The target is a DUF1653 domain-containing protein from Robinsoniella, possibly a single domain of it.

Target sequence: MRGLLSREIEQYGFICHCTEKDEMYYLTTGKTTTLYIIGSAEPHDEYEDEEEFYYTFFKEKRWQENAEIETYADHLDLLQMAERVHKYMANRARYVTTLKNMELRKQQKERMRYDK

Starting antibody Fv, numbered sequentially along each chain: VH: DVQLQESGPSLVKPSQTLSLTCSVTGDSSTYSYRSWIRKFPGNRLEYMGYVLNKENTYYNPSLKSRISITRDTSKNQYYLDLNSVTTEDTATYYCANRDLEYWGQGTLVTVSA VL: DIVLTQSPATLSVTPGNSVSLSCRASQSVRPFFHWYQQKSHESPRLLIKYIMVLESGIPSRFRGRGRGTRFRLSINSVETEDFGMYFCQQSEKLPFTFGGGTKLEIK

This is the structural model for those sequences.
């Protein structure tokens, strides 16, 4: 089933696991990296009998059974999320080598989410 | 596939140290975090802490300075020591990976006089 | 510590019917929110990570969703193997914390 965001991002190869009220998109960009977009239909803040989808965009990168999560955007509506994904995909090729090196350093420290 | 197995005594007297071992098979990585979790009677789960190495450990403040989590890289084993136990420490103890994605079978430890 | 409050404590259901379990967090944990199943005499089993991402091998009748600090686990057409305990868990901050659990039992 296609979701509301599908039309904007399907060109990039995202797979949709979507229902009327819940949308999950993922794209495997390598053996160890998965991009996720998750969203749910939620009552509109101003019009409670109406629903609007809000999305979170993040990456899971695995190295030696460890997962490192990088959140790119949270609580964006449909249009905002489409723009954010387009921006990410436009810059993706420049990041491939750098992200691998940065991810290895983050995993070795194991501190990115839990350090203060 | 990674397999986790908890072992140790099933009965510990109050004021003693509870000592458990997590044995890992199917994983040769030295960069693997291991977590300990316990489940009390009544289904309450408590995260106890993790270890990567002696410079990279975490202990739940609720256990104060009673807890120590260590590893032996040559044996691929991880250890939990909980000092000065009381009957309130009776629980099933589990080891798991850092992100709690896979767990051992658990071992019930009863603290009783 | 981040407190997770699950409700109801017990759900009785006839197989074939659908249920929804609730978990509320004391602060934002998005997307670091997960669901576990624990059957009698078994270890906890990760069902859903990051609010709605099903683990490999988990049937599609399980579904997660969440907004703000409110999260739900739905099971469409409950099967007999689904009875047991369900726990929510957050990994935004250490210590990781769990909800008090919901027991799903046969009606």
């Amino acid at each position: 089933m296609r979701g509301l965001l599908s039309r904007e991002i399907e060109q990039y190869g995202f797979i949709c696991h979507c229902t009327e009220k819940d949308e999950m998109y993922y794209l495997t960009t390598g053996k160890t990296t998965t991009l996720y977009i998750i969203g749910s239909a939620e009552p509109h803040d101003e019009y409670e009998d109406e629903e609007e989808f809000y999305y979170t965009f993040f990456k899971e990168k695995r190295w030696q059974e460890n997962a490192e999560i990088e959140t790119y955007a949270d609580h964006l509506d449909l249009l905002q999320m489409a723009e954010r994904v387009h921006k990410y995909m436009a810059n993706r090729a420049r990041y491939v080598t750098t992200l691998k090196n940065m991810e290895l350093r983050k995993q070795q420290k194991e501190r990115m989410r839990y350090d203060k | 596939d990674v397999q986790l197995q908890e072992s140790g005594p099933s009965l510990v007297k109050p004021s003693q140290t509870l000592s458990l071992t997590c044995s890992v098979t199917g994983d040769s990585s030295t960069y693997s975090y291991r977590s300990w979790i316990r489940k009390f009677p009544g289904n309450r789960l408590e995260y106890m802490g993790y270890v990567l190495n002696k410079e990279n450990t975490y202990y739940n403040p609720s256990l104060k300075s009673r807890i120590s989590i260590t590893r032996d890289t040559s044996k691929n084993q991880y250890y939990l020591d909980l000092n000065s136990v009381t009957t309130e420490d009776t629980a099933t103890y589990y080891c798991a990976n850092r992100d709690l994605e896979y767990w051992g079978q658990g071992t019930l430890v009863t603290v009783s006089a | 510590d981040i407190v997770l409050t699950q409700s109801p404590a017990t759900l009785s259901v006839t197989p074939g019917n659908s249920v929804s379990l609730s978990c509320r967090a004391s602060q934002s944990v998005r997307p670091f929110f997960h669901w576990y199943q624990q059957k009698s005499h078994e270890s906890p089993r990760l069902l859903i990570k990051y609010i709605m991402v099903l683990e490999s091998g988990i049937p599609s009748r399980f579904r997660g969703r969440g907004r703000g600090t409110r999260f739900r686990l739905s099971i469409n057409s409950v099967e007999t193997e689904d009875f047991g305990m369900y726990f929510c868990q957050q990994s935004e901050k250490l210590p990781f914390t769990f909800g008090g659990g919901t027991k799903l039992e046969i009606k």

All structures and effects on binding described here are computational predictions, not measurements.

## Mutant 1

Light-chain V53T ranks far worse than the starting design. The valine, in CDR-L2, lies against target M24 and Y36, whereas the mutant cannot be placed reliably on the target. Threonine is similar in size but trades a methyl for a hydroxyl, which probably suits this hydrophobic patch poorly.

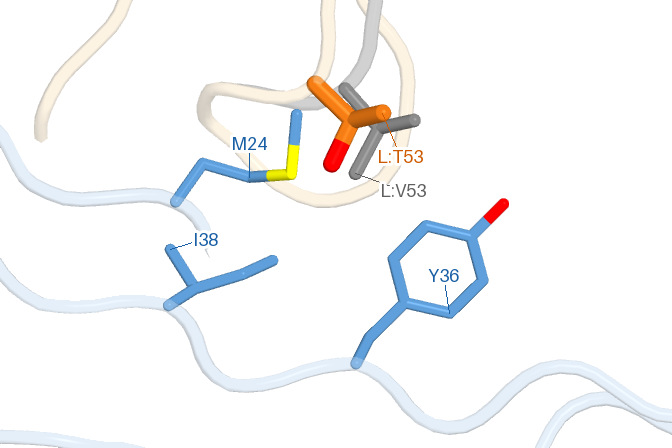
Light-chain V53T beside target M24, Y36 and I38, with the old side chain in gray, the new one in orange and target residues in blue. Here and below, any dashes link polar atoms that lie close in one sampled model; only those that persist from model to model count as bonds in the text.

## Mutant 2

With heavy-chain S32A and D99E and light-chain E92N, the modelled interface improves. In CDR-H3, the aspartate only grazes target A67, while the longer glutamate rests against N66 and A67 and hydrogen-bonds to the A67 backbone. Heavy-chain A32 replaces a hydrogen bond to target E65 with packing, and neighbouring S29 and Y33 gain backbone hydrogen bonds to target E65 and N66. Light-chain position 92 makes no lasting contact in either form. The credit cannot be divided, and all three substitutions enter the running best.

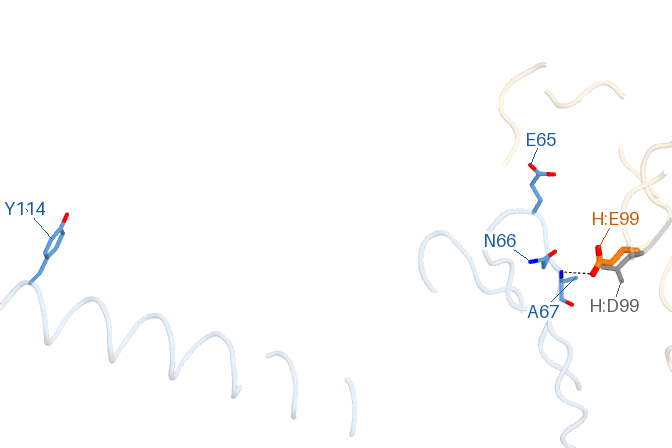
Heavy-chain D99E near target E65, N66 and A67.

## Mutant 3

Combining heavy-chain R34Q and R98Y with light-chain V53T makes predicted binding much weaker. No dependable pose emerges. Glutamine cannot keep the R34 salt bridge to target E65, and tyrosine replaces an arginine that hydrogen-bonds to the target A67 backbone. However, V53T was already very damaging alone, so little can be concluded about the heavy-chain changes.

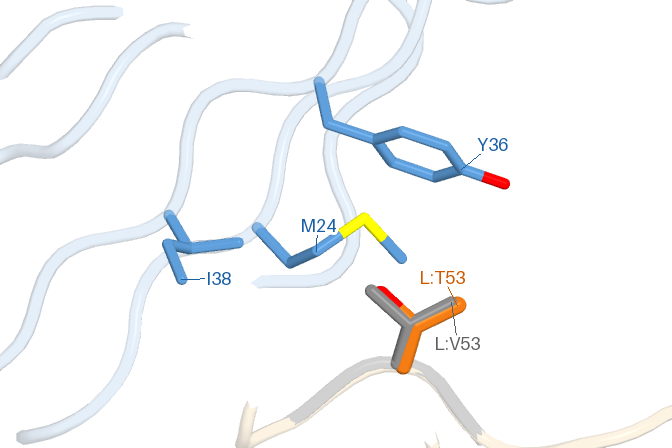
Light-chain V53T, laid onto the earlier design's pose, beside target M24, Y36 and I38.

## Mutant 4

Heavy-chain R98S is predicted to be harmful. The CDR-H3 arginine donates a hydrogen bond to the backbone of target A67, but serine, apparently too short, only brushes N66. CDR-H1 also loosens, as heavy-chain S29 loses its hydrogen bond to target Q64 and Y31 its packing on W63.

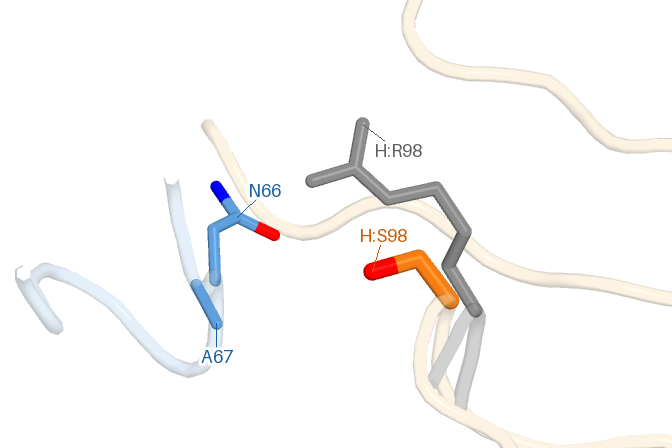
Heavy-chain R98S near target N66 and A67.

## Mutant 5

Heavy-chain A32Y with light-chain P31S and F32D leaves predicted binding essentially unchanged. The tyrosine still contacts target E65 and the serine still contacts F58, but the aspartate gives up most of the phenylalanine's packing on I69. Some CDR-H1 contacts with target W63, Q64 and E65 disappear, perhaps offset by a new salt bridge from light-chain R67 to target D74. The substitutions are not retained.

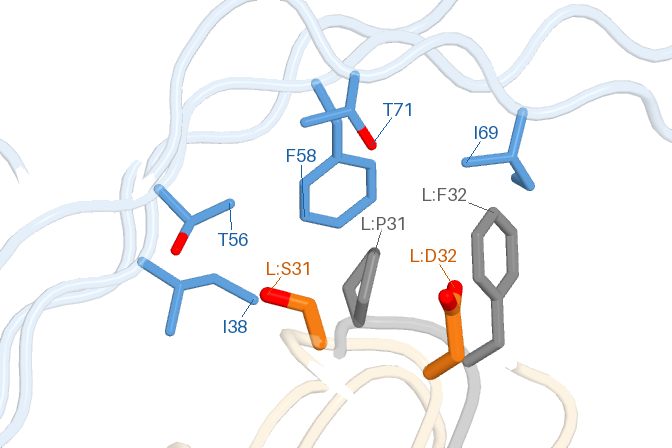
Light-chain P31S and F32D near target T56, F58 and I69.

## Mutant 6

The mutant carrying heavy-chain D27S and E99D and light-chain Y50F ranks worse. In CDR-L2, Y50 sits among target Y36, F58, E60 and I69 and hydrogen-bonds to E60. Phenylalanine keeps only the contacts with F58 and I69. Heavy-chain D99 retains the hydrogen bond to target A67 but not the packing, while S27 gains a hydrogen bond to E65. The missing tyrosine hydroxyl is a plausible cause, although it is not tested alone.

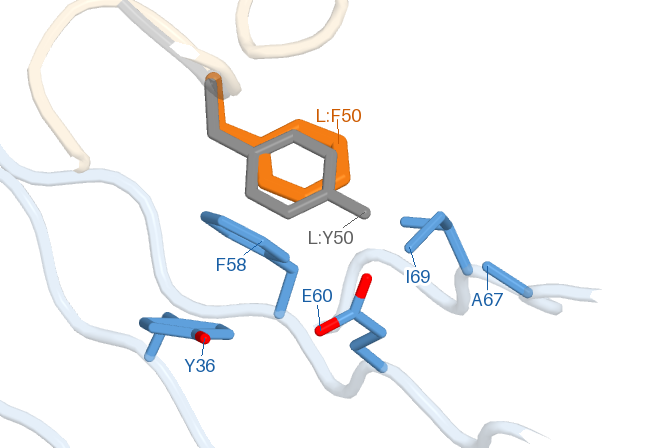
Light-chain Y50F among target Y36, F58, E60 and I69.

## Mutant 7

Predicted binding is stronger with light-chain R30K, which joins the running best. The CDR-L1 arginine hydrogen-bonds to target T56 and forms a salt bridge with D74, whereas the lysine has only marginal contact with D74. The gains lie in the light-chain framework, where R67 now pairs with target D74 and T69 hydrogen-bonds to E42. The smaller lysine may let these residues settle against the acidic surface.

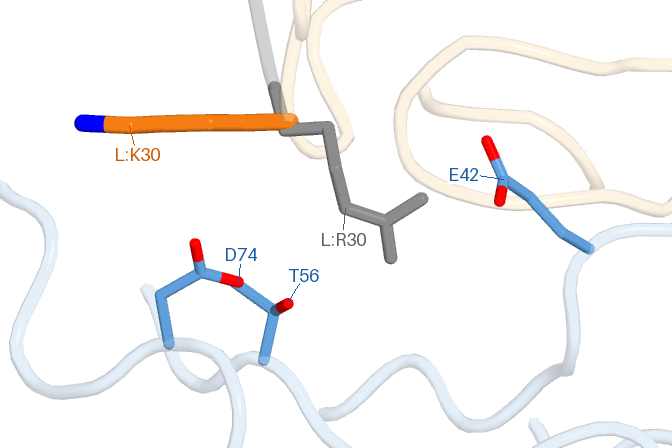
Light-chain R30K near target E42, T56 and D74.

## Mutant 8

Under heavy-chain Y31R and R34N and light-chain P31S, the modelled interface deteriorates sharply. Heavy-chain Y31 lies against target W63 and Q64 and makes a backbone hydrogen bond to N66, but arginine hardly reaches Q64. The uncharged N34 loses the salt bridge to target E65, and heavy-chain S29 loses its hold on Q64 and E65. Light-chain S31 hydrogen-bonds to target T56 and appeared earlier in a neutral combination, so the disruption of CDR-H1 is the likelier cause.

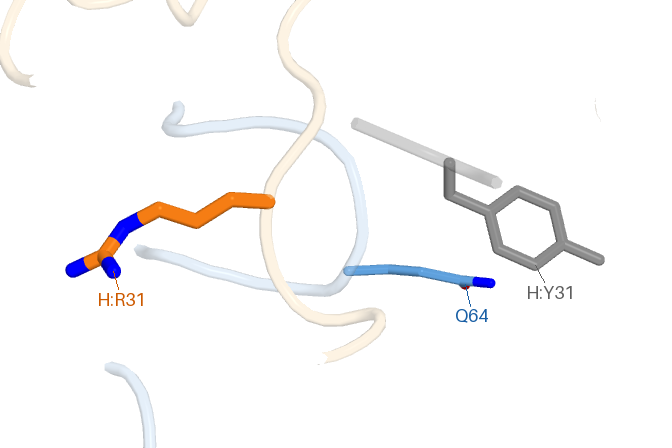
Heavy-chain Y31R near target Q64, with the old binder laid onto the new pose.

## Mutant 9

Heavy-chain D27F, R34K and E99Q together with light-chain Y50D rank far worse. The binding mode becomes uncertain, so the new contacts are unknown. Aspartate at light-chain position 50 removes a ring from a largely hydrophobic site and would put a negative charge near target E60. Lysine preserves the charge of heavy-chain R34, though not its reach or hydrogen-bonding geometry. Any of the four changes could contribute.

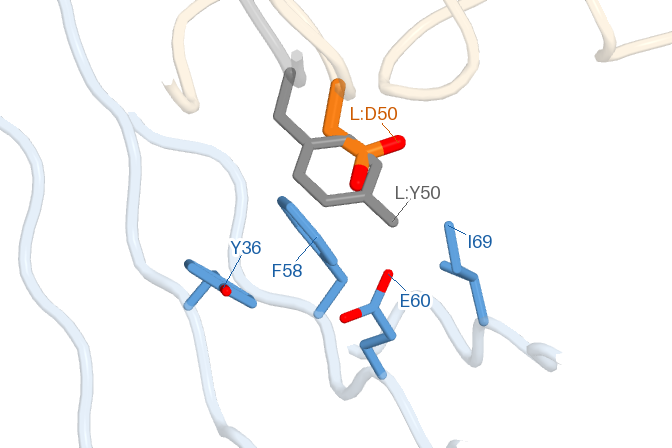
Light-chain Y50D among target Y36, F58, E60 and I69.

## Mutant 10

Predicted binding is greatly reduced by heavy-chain S29T and R34S with light-chain Y50L. The complex has no trustworthy arrangement. Serine cannot supply the R34 salt bridge to target E65, and leucine, although hydrophobic, lacks the ring and the hydroxyl that Y50 offers to E60. Threonine adds a branch where heavy-chain S29 meets target Q64 and E65. These effects cannot be separated.

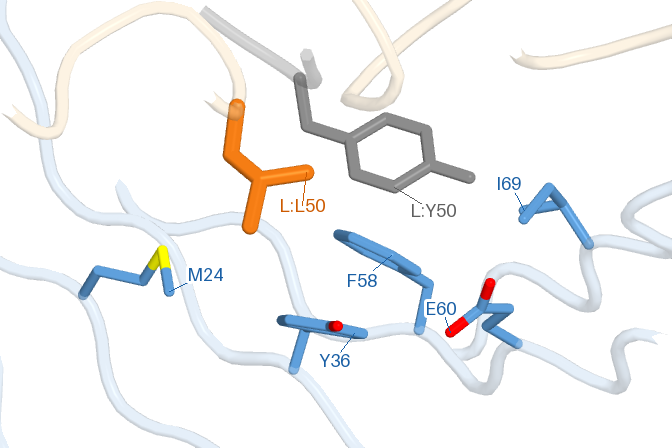
Light-chain Y50L among target Y36, F58, E60 and I69.

## Mutant 11

Heavy-chain S29R, A32M, Y33R and R98Y are together predicted to be very harmful. Y98 makes no lasting contact, forfeiting the arginine's hydrogen bond to target A67 and its salt bridge with E68. R29 still lies against target Q64 but lacks the serine's hydrogen bonds. M32 keeps contact with target E65, and R33 gains a hydrogen bond to the A67 backbone. Heavy-chain Y31 and Y102 also release target W63 and E65, respectively. Given the result for R98S, losing that arginine probably explains part of the decline.

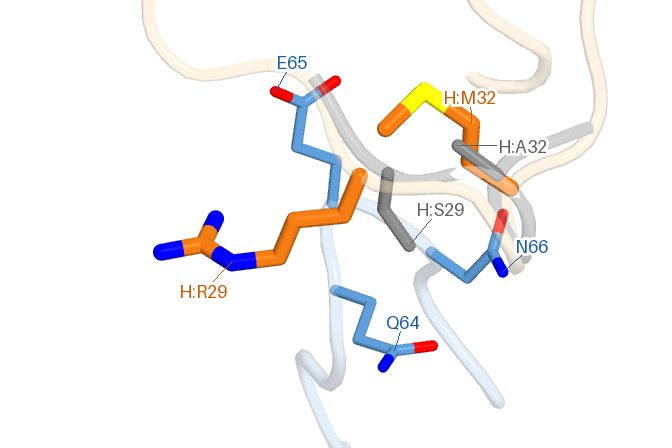
Heavy-chain S29R and A32M near target Q64, E65 and N66.

## Mutant 12

Heavy-chain Y31N and E99P with light-chain I51T and N92E rank about level with the running best. N31 exchanges the ring's packing for backbone hydrogen bonding to target W63 while keeping the link to N66, and P99 retains packing on A67. Neither new light-chain residue contacts the target steadily. Heavy-chain R98 loses its salt bridge to target E68, which now hydrogen-bonds to heavy-chain Y33. Gains and losses seem to balance, and nothing is carried forward.

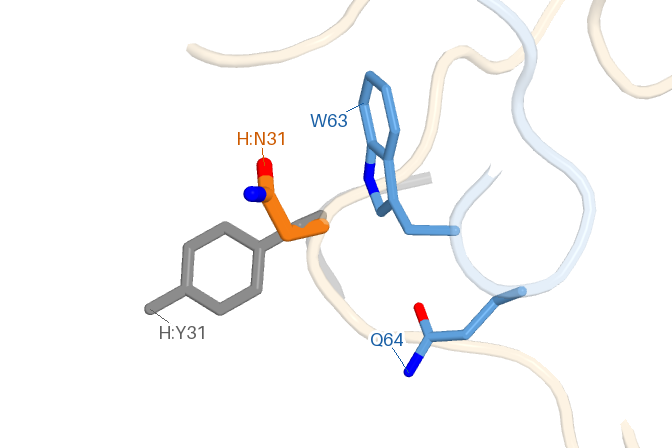
Heavy-chain Y31N near target W63 and Q64.

## Mutant 13

With heavy-chain S28T, Y31I, Y33W and R98Y, predicted binding is far weaker. I31, W33 and Y98 make only glancing contact around target N66, so the hydrogen bonds of their predecessors to N66 and A67 are gone, along with the salt bridge to E68. New hydrogen bonds from heavy-chain T28 to target Q64 and from N97 to E65 evidently do not compensate. This stretch seems to reward well-placed polar contacts more than hydrophobic bulk.

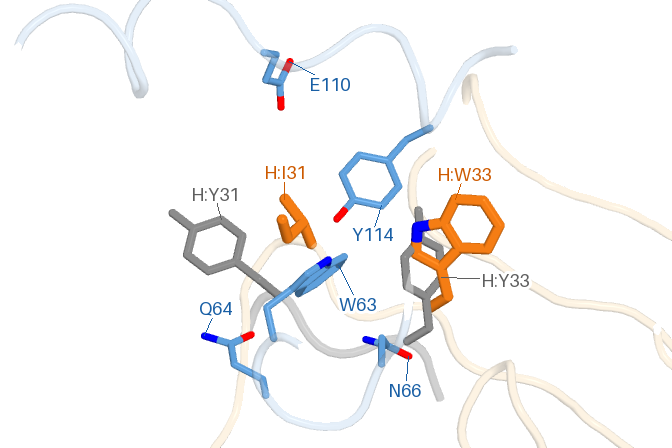
Heavy-chain Y31I and Y33W near target W63, Q64 and N66.

## Mutant 14

The modelled interface deteriorates with heavy-chain E99A. Alanine keeps none of the glutamate's contacts with target N66 and A67, and the adjacent heavy-chain R98 loses its salt bridge to E68. Glutamate therefore appears useful here, although the earlier proline combination shows that it is not indispensable.

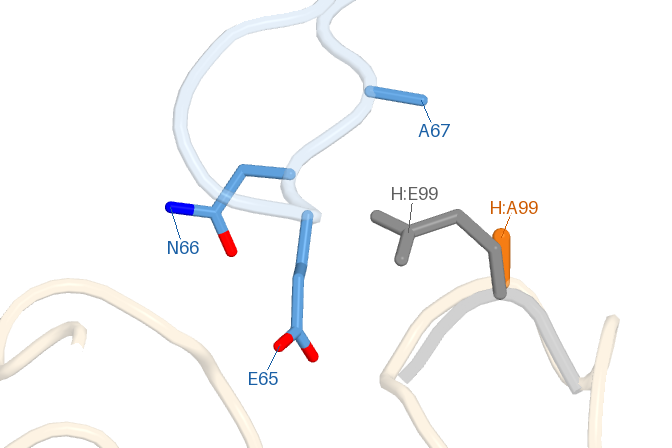
Heavy-chain E99A near target E65, N66 and A67.

## Mutant 15

Light-chain F33L, I51T, K93Q and L94E are together predicted to be helpful, and all four join the running best. None of the new residues contacts the target steadily, and of the old ones only I51 grazed I38. In CDR-L1, K30 now rests against target D74 and P31 against I38. The benefit may arise indirectly through loop positioning, but the contacts do not identify its source.

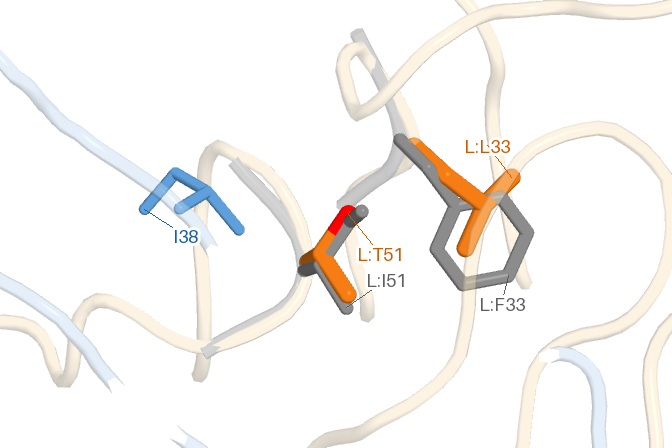
Light-chain I51T and F33L, with target I38.

## Mutant 16

Taken together, heavy-chain Y31N and E99S and light-chain K30R are predicted to be harmless. N31 preserves the tyrosine's contacts with target W63, Q64 and N66, and R30 meets D74 as the lysine does. S99 loses contact with the target, and heavy-chain R98 loses its hydrogen bond to A67. The contacts do not explain why this costs so little when E99A and the earlier comparison at light-chain position 30 both suggest a penalty. The running best is unchanged.

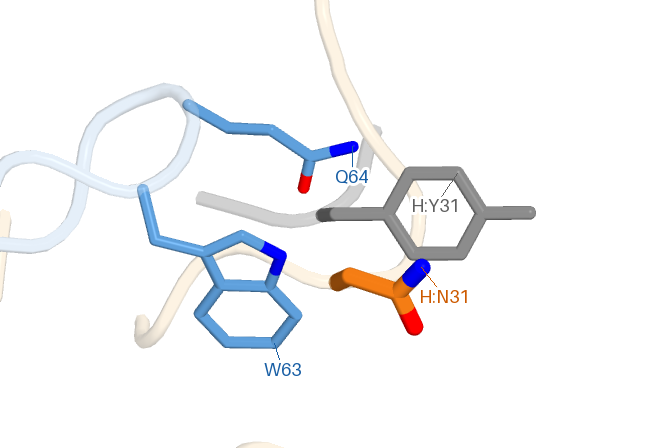
Heavy-chain Y31N beside target W63 and Q64.

## Mutant 17

Heavy-chain L52I and E99D with light-chain K30R and Y50G rank far worse. The mutant has no well-defined placement on the target. Glycine removes the whole side chain that sat among target Y36, F58, E60 and I69, making it the leading suspect. By comparison, heavy-chain L52 only skims target W63, and the other two substitutions restore starting residues.

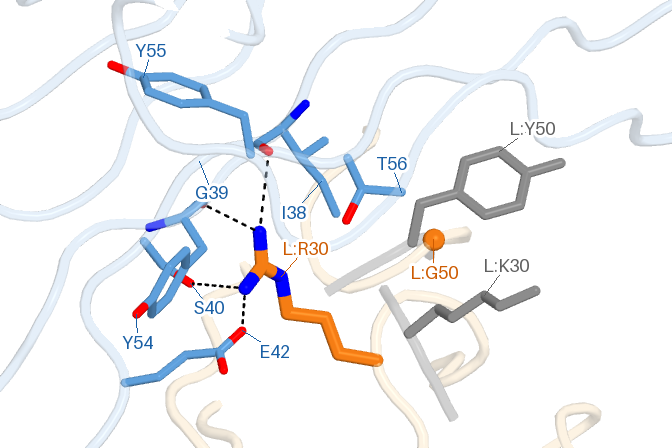
Light-chain Y50G and K30R, with target I38, S40, E42, Y54 and T56.

## Final design and target preferences

Mutant 15 is the best design overall, ranking far better than the start, with a confidently predicted interface. It carries heavy-chain S32A and D99E and light-chain R30K, F33L, I51T, E92N, K93Q and L94E.

Final sequence: VH: DVQLQESGPSLVKPSQTLSLTCSVTGDSSTYAYRSWIRKFPGNRLEYMGYVLNKENTYYNPSLKSRISITRDTSKNQYYLDLNSVTTEDTATYYCANRELEYWGQGTLVTVSA VL: DIVLTQSPATLSVTPGNSVSLSCRASQSVKPFLHWYQQKSHESPRLLIKYTMVLESGIPSRFRGRGRGTRFRLSINSVETEDFGMYFCQQSNQEPFTFGGGTKLEIK

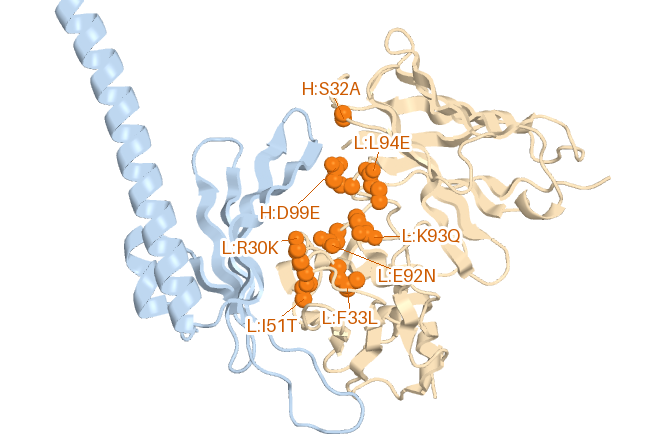
The final complex, with the target in pale blue, the binder in pale orange and side chains that differ from the start as orange spheres.

On the light chain, the predictions favor hydrophobic cover for the target's strands. Valine at position 53 suits target M24 and Y36, where even threonine is costly. Tyrosine at position 50 offers both a ring for target Y36, F58 and I69 and a hydroxyl for E60. Every replacement of it ranks worse, although always alongside other changes. Around this core, basic light-chain framework residues complement the target's acids: R63 and R65 pair with D22, R67 with D74, and R72 with D45. Lysine is preferred to arginine at light-chain position 30 when compared alone.

On the heavy chain, the predictions favor polar contacts along target W63 to E68. These come from serine at position 29, arginine at 34 for target E65, and arginine at 98 for the A67 backbone and E68. The evidence for R98 is direct, whereas that for S29 and R34 comes from combined substitutions. Heavy-chain position 31 accepts tyrosine or asparagine, and position 99 prefers glutamate to alanine, though proline and serine are tolerated in combinations. The changes to avoid are a polar residue at light-chain position 53, loss of light-chain Y50, and replacement of either heavy-chain R34 or R98.